The binder covers a patch of strands and loops on a bacterial DUF2255 family protein. One target loop offers a methionine and a proline for nonpolar packing, while charged and polar side chains nearby offer salt bridges and hydrogen bonds. All structures, and all reported effects on binding, are computational estimates rather than measurements.

Target sequence: MAKWTAAELTRIAETEELQLAAAGRDGTLRMPVTIWVVRHGRDLYVRSVNGADSAWLRTARDSGHGRIRAGSIDQDVDFAAADHALDDEIDHEYATKYQRYAASIIAEITSAKARSTTLRLLPRQ

The binder is a nanobody, which starts as: QVQLVESGGGLVQPGGSLRLSCAASGFTFSSSYMTWVRQAPGKGPEWIAVIYDSGETFRTDSTKGRFTISRDNAKNTLYLQMTSLKPEDTALYYCAKLPKLGRRILYRGPGTQVTVSS

The two are predicted to dock like this:
Amino acid sequence: MAKWTAAELTRIAETEELQLAAAGRDGTLRMPVTIWVVRHGRDLYVRSVNGADSAWLRTARDSGHGRIRAGSIDQDVDFAAADHALDDEIDHEYATKYQRYAASIIAEITSAKARSTTLRLLPRQ
Amino acid sequence: QVQLVESGGGLVQPGGSLRLSCAASGFTFSSSYMTWVRQAPGKGPEWIAVIYDSGETFRTDSTKGRFTISRDNAKNTLYLQMTSLKPEDTALYYCAKLPKLGRRILYRGPGTQVTVSS
Repeated sequence: MAKWTAAELTRIAETEELQLAAAGRDGTLRMPVTIWVVRHGRDLYVRSVNGADSAWLRTARDSGHGRIRAGSIDQDVDFAAADHALDDEIDHEYATKYQRYAASIIAEITSAKARSTTLRLLPRQ
Repeated sequence: QVQLVESGGGLVQPGGSLRLSCAASGFTFSSSYMTWVRQAPGKGPEWIAVIYDSGETFRTDSTKGRFTISRDNAKNTLYLQMTSLKPEDTALYYCAKLPKLGRRILYRGPGTQVTVSS
């Protein structure tokens, strides 16, 4: 199973915004979206504030792969479902990393709707 | 209101070059994320590249480095430099202002036609 290096984890976790382009089933990347990203342990997680109906999430779940950009890192990734037993820990990571944002915005990304969309990012070799 | 107007398209021979321009108004261009997208007849839209407010870019692989996105914030203008053009690059090219953080509204221009033919 491919794993993030410590350097990759540090650099991506320190980047405020992640650019994510989900791939369609035809292998072409769809238009990238700007989203948040958090680290928990040795894993990286993303969520959609728009819930399960978001176009990028549907595309990502359908194909299982895409490409991300975070600062200088430009990396192909696979998407995996997150273990929802970690929802509270992942909520905490969002609240900590983005604490400078308004509480209402933090509440959106930590809502039940957003939690249900959590994807784990895996580096694609 | 957001307005985007593309120019610089036209008929060009294979191997040729074109520079597309996108004049932007009605928003703070320097803080925006901008993109070029193309749509060939009978095909869905294909994004080409994004440029962020930092000047960093994110590029699709399909053009294999032949196209370069850039911006001039003083002129509120987005550019696409295209080189080594091929017939498969024939498409309507349009610029768009990308939505930020959870928004879904994509503002785009009407586009400029690029036709690559011998």

Numbering runs sequentially along each chain, with no antibody scheme applied. At the start, the binder's Thr35, Trp47, Leu98 and Leu106 surround target Met31, and its Trp47, Val50 and Phe58 meet target Pro32. Each trial modifies the running best, mostly in the binding loops CDR1, CDR2 and CDR3.

## Trial 1: Thr35Phe and Leu106Trp

The binder bearing Thr35Phe and Leu106Trp is predicted to engage the target far less tightly than the starting design does. Thr35 in CDR1 and Leu106 in CDR3 both rest against target Met31, and the variant has no reliable placement. Larger rings may crowd the methionine, though neither can be blamed alone.

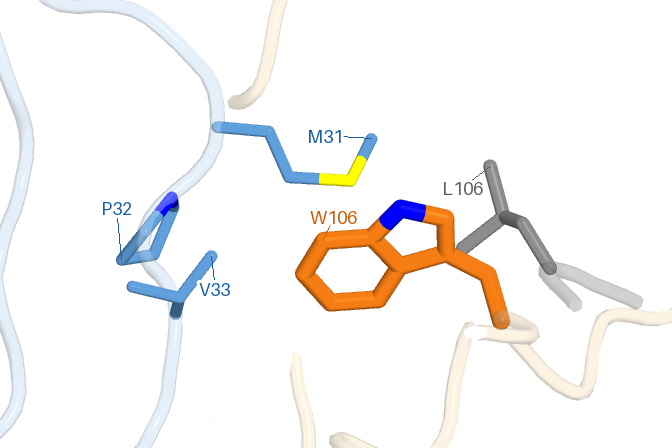
Leu106Trp near target Met31, Pro32 and Val33, with the old side chain gray, the new one orange and target residues blue. These views use one predicted model apiece and draw its polar contacts as dashes; a bond that most other predictions lack is treated as absent in the text.

## Trial 2: Thr35His and Leu98Lys

Computed binding by the Thr35His and Leu98Lys variant trails far behind that of the running best. Both original residues touch target Met31, Leu98 from CDR3. No dependable structure emerges, but burying a polar ring and a charge beside a greasy methionine would plausibly be costly.

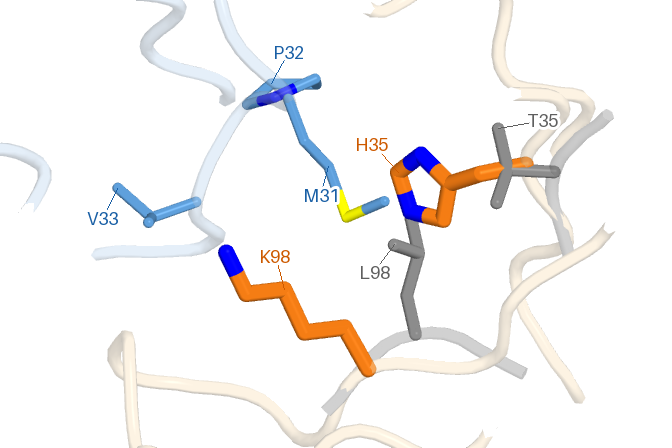
Leu98Lys and Thr35His beside target Met31, Pro32 and Val33.

## Trial 3: Leu98Ile

In this model, Leu98Ile appears to leave the binder better at binding the target. Leucine touches target Met31, whereas isoleucine makes no lasting target contact. Binder Trp47 also stops packing against target Leu29, and binder Phe58 against target Gln19 and Arg67. These losses do not explain the gain; perhaps isoleucine, which branches closer to the backbone, helps shape CDR3. This variant becomes the running best.

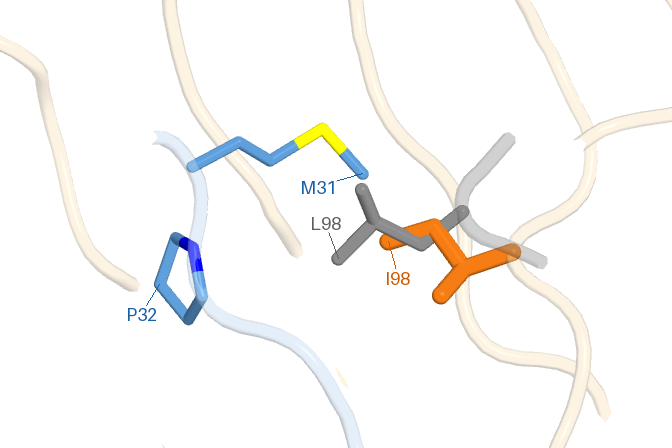
Leu98Ile with target Met31 and Pro32.

## Trial 4: Arg103Leu

Arg103Leu yields a binder expected to grip the target far less firmly than the running best. Arg103, in CDR3, forms a salt bridge with Glu108 on a target helix. Leucine has neither a charge nor a hydrogen-bonding side chain to offer, which may be why the variant finds no convincing pose.

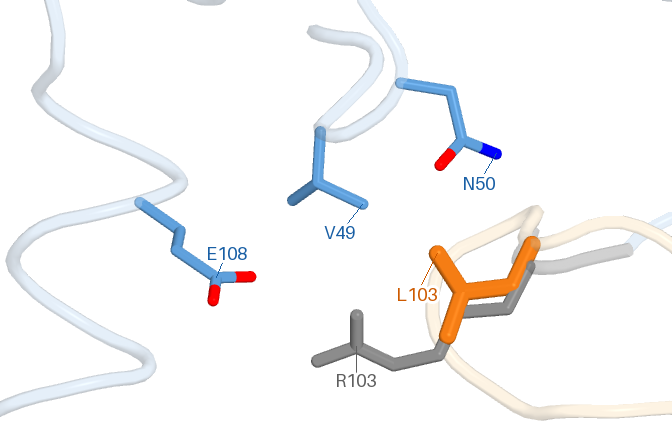
Arg103Leu near target Val49, Asn50 and Glu108.

## Trial 5: Phe58Asn and Ile98Leu

For Phe58Asn together with Ile98Leu, the predicted result is a large loss of binding relative to the running best. Phe58 in CDR2 lies against target Pro32 and Arg69, a surface that a small, polar asparagine would probably cover poorly. The new pose is uncertain, however, and Ile98Leu also undoes the earlier gain, so the blame cannot be apportioned.

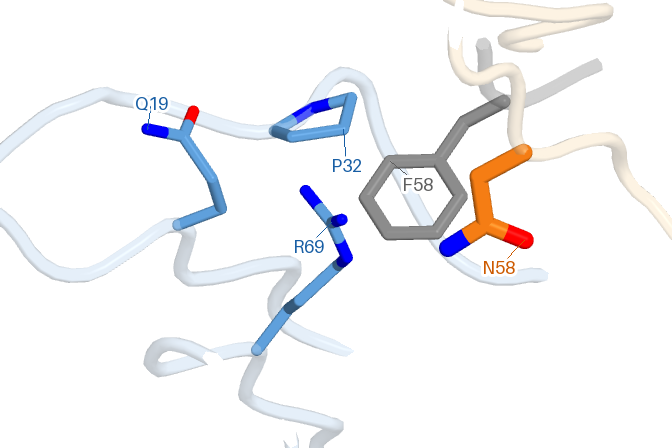
Phe58Asn among target Gln19, Pro32 and Arg69.

## Trial 6: Leu101Phe

With Leu101Phe, predicted binding goes down sharply from the running best. Leu101 in CDR3 leans on target Trp36 while its backbone hydrogen bonds to that of target Thr34. The variant cannot be placed with confidence. Phenylalanine is nonpolar too, so the trouble may be its size or flat shape.

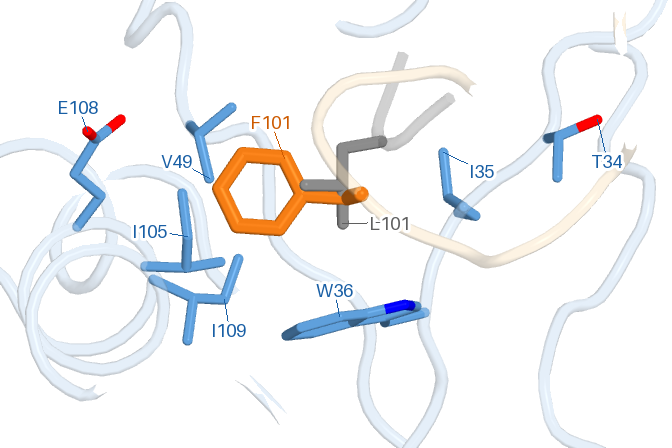
Leu101Phe with nearby target residues including Thr34, Trp36 and Val49.

## Trial 7: Phe58Thr and Lys100Tyr

The binder bearing Phe58Thr and Lys100Tyr is modelled as engaging the target much less tightly than the running best does. The replacements remove the ring that covers target Pro32 and Arg69, along with the CDR3 charge that pairs with target Glu17. Either loss could matter, and there is no trustworthy pose to inspect.

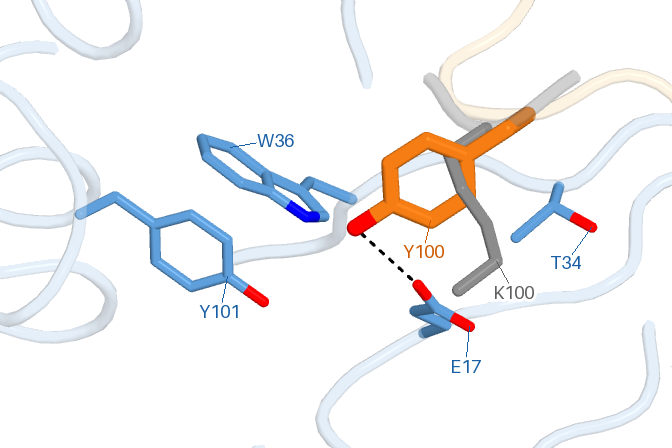
Lys100Tyr near target Glu17, Thr34, Trp36 and Tyr101.

## Trial 8: Ile105Arg

Predicted binding by the Ile105Arg variant falls far short of the running best. The binder's Ile105, in CDR3, sits against target Met31, but arginine finds no consistent partner. Binder Tyr33 also loses its packing with target Glu17 and Thr34, and binder Lys100 its salt bridge. New contacts from framework residues Pro45 and Glu46 to target Arg30 and Thr28 apparently cannot compensate. A charge seems ill suited to this nonpolar spot.

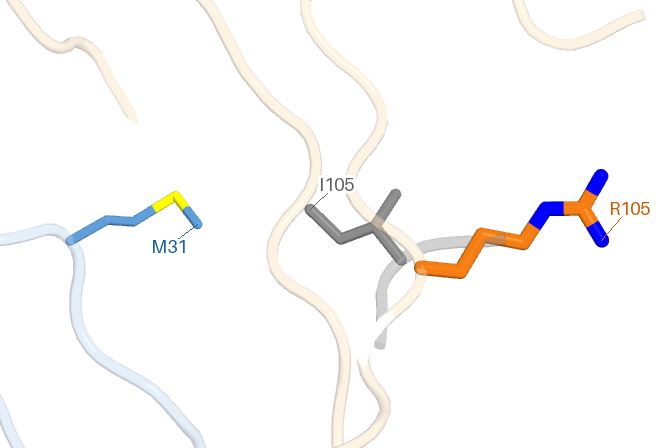
Ile105Arg beside target Met31.

## Trial 9: Arg103Tyr

In this model, Arg103Tyr appears to leave the binder worse at binding than the running best. Tyrosine trades the salt bridge with target Glu108 for a hydrogen bond and adds packing against target Val49. The loss is milder than with leucine, suggesting that a neutral hydrogen bond partly stands in for the charge pair.

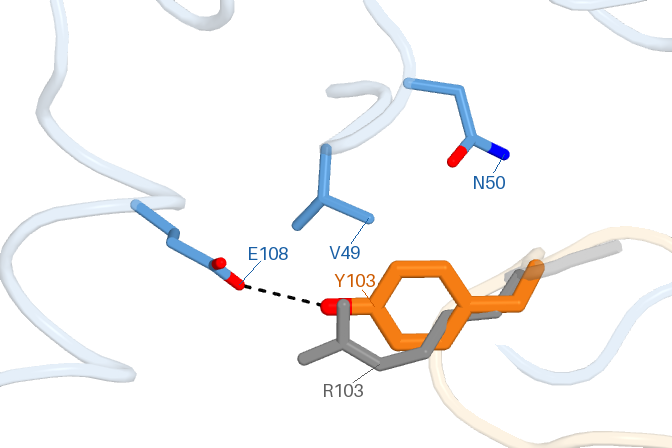
Arg103Tyr with target Val49, Asn50 and Glu108.

## Trial 10: Gly102Arg

Gly102Arg yields a binder whose computed grip is far weaker than that of the running best. Gly102 in CDR3 uses its backbone to hydrogen bond with target Thr34 and Asn50. Arginine instead touches target Ile105 and forms a salt bridge with target Glu108, and the pose shifts. The framework contacts of trial 8 reappear, while binder Lys100 loses its salt bridge and binder Leu101 its backbone bond. Glycine's small size probably lets this loop lie close to the target.

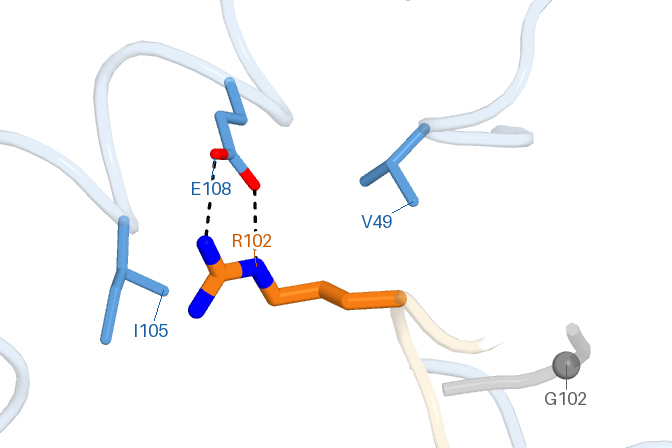
Gly102Arg near target Val49, Ile105 and Glu108, with the old binder laid onto the new pose.

## Trial 11: Leu101Pro

For Leu101Pro, the modelled result is a large loss of binding relative to the running best. No reliable pose is found. Proline restricts the backbone and lacks an amide hydrogen, so it could disrupt the pairing with target Thr34 as well as give up leucine's reach toward target Trp36.

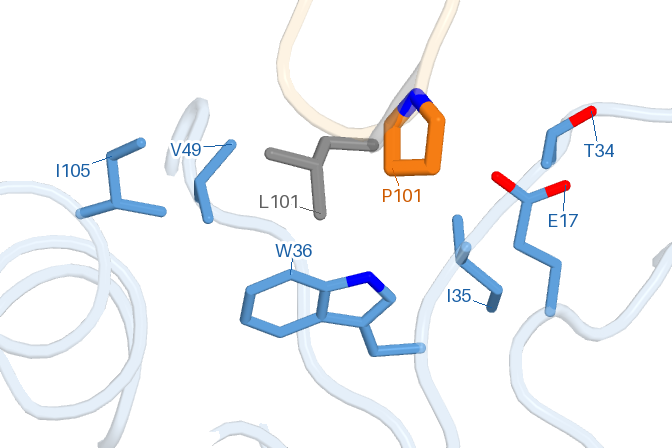
Leu101Pro with target residues including Thr34, Ile35 and Trp36.

## Trial 12: Tyr33His and Thr35Ile

With Tyr33His and Thr35Ile, both in CDR1, predicted binding goes up sharply from the running best. Histidine keeps tyrosine's hydrogen bond to target Glu17 and its contact with target Thr34, though it no longer packs against the glutamate. Isoleucine touches target Met31 as threonine did, with a wholly nonpolar side chain that may suit methionine better. Neither replacement is tested alone, and both join Ile98 in the new running best.

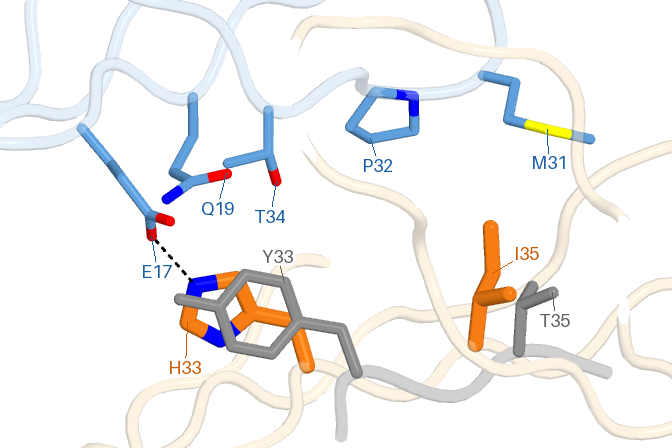
Tyr33His and Thr35Ile with target Glu17, Gln19, Met31, Pro32 and Thr34.

## Trial 13: Ile35Tyr and Glu56Tyr

The binder bearing Ile35Tyr and Glu56Tyr is predicted to engage the target far less tightly than the running best does. Tyr35 still reaches target Met31, but binder Ile105 no longer does, which may reflect crowding. In CDR2, Tyr56 rests on target Arg69 where glutamate made a salt bridge. Binder Arg104 also gains packing with target Asn50. Which replacement costs more is unresolved.

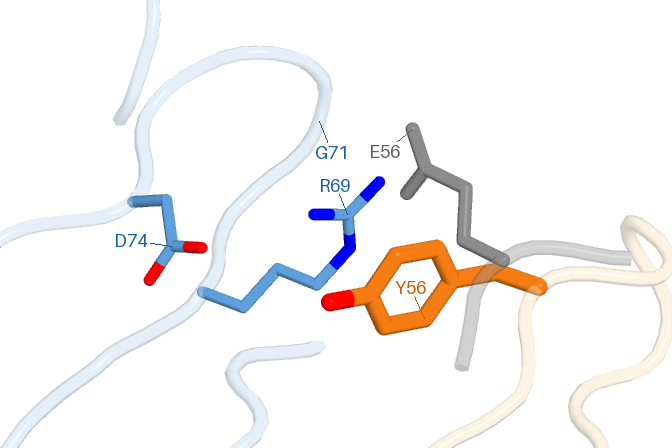
Glu56Tyr near target Arg69, Gly71 and Asp74.

## Trial 14: Leu101Lys and Arg103Lys

Computed binding by the Leu101Lys and Arg103Lys variant lags far behind the running best. Lys101 puts a charge where leucine met target Trp36, while Lys103 keeps the charge that paired with target Glu108 but changes its reach and geometry. The first looks more disruptive, though without a settled pose or separate trials that remains an inference.

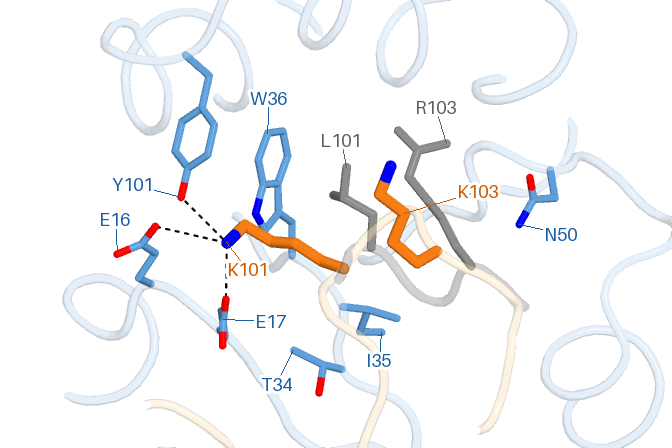
Leu101Lys and Arg103Lys with target residues including Glu17, Thr34, Trp36 and Asn50.

## Trial 15: Arg104Leu

In this model, Arg104Leu appears to make a poorer binder than the running best. Arg104 in CDR3 only grazes target Asn50, and leucine settles against it more fully. Meanwhile, neighboring binder Ile105 loses touch with target Met31, a contact that may be worth more than the one gained.

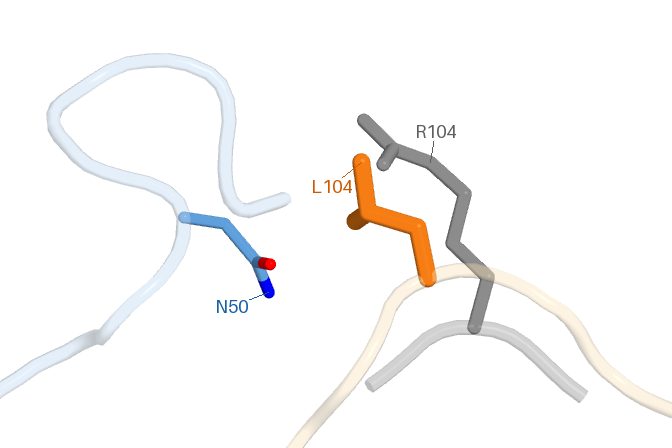
Arg104Leu beside target Asn50.

## Trial 16: Glu56Gln

Glu56Gln yields a binder predicted to grip the target about as firmly as the running best. The salt bridge with target Arg69 gives way to glancing contact with target Arg69 and Gly71. That charge pair seems to add little, perhaps because water competes for it. The running best keeps Glu56.

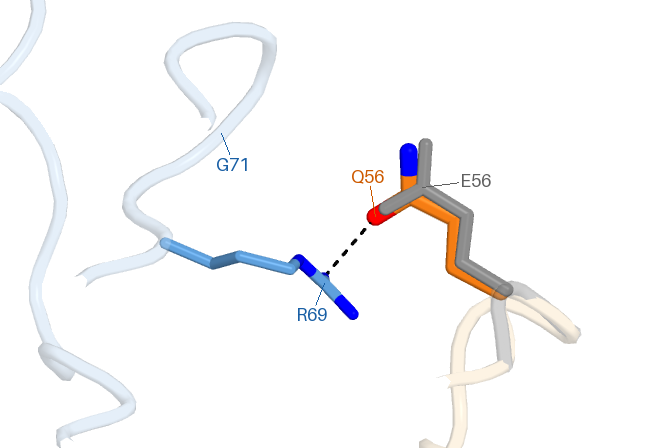
Glu56Gln near target Arg69 and Gly71.

## The best design and what the target favors

The best design of the series is that of trial 12, carrying Tyr33His, Thr35Ile and Leu98Ile. It has a confidently modelled interface and is predicted to bind far better than the start.

Its sequence is: QVQLVESGGGLVQPGGSLRLSCAASGFTFSSSHMIWVRQAPGKGPEWIAVIYDSGETFRTDSTKGRFTISRDNAKNTLYLQMTSLKPEDTALYYCAKIPKLGRRILYRGPGTQVTVSS

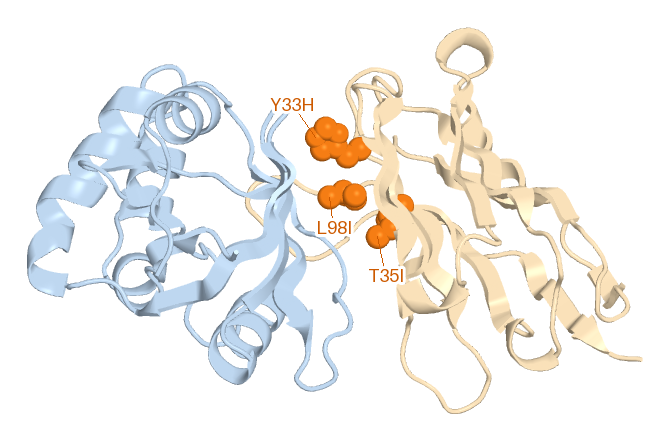
The final complex, with the target pale blue, the binder pale orange and the side chains that differ from the start as orange spheres.

The predictions favor a nonpolar cradle for target Met31 and Pro32, built from binder Ile35, Trp47, Val50, Phe58 and Ile105. They prefer His33 and Ile35 as a pair, with the histidine hydrogen bonding to target Glu17, and isoleucine over leucine at binder position 98, for reasons the contacts leave open.

In CDR3, they favor Leu101 against target Trp36 and a tiny Gly102, both pairing their backbones with target Thr34. Positive side chains flank them: Lys100 for target Glu17 and Arg103 for target Glu108. The charge at binder position 56 appears optional.

The same predictions argue against bulky rings or charges in place of the binder's aliphatic residues around target Met31, and against disturbing binder positions 101 to 103. Small polar residues at binder position 58 also look unfavorable, though they are tried only in combination. New contacts are best avoided when they come at the expense of the methionine packing or the CDR3 backbone pairing.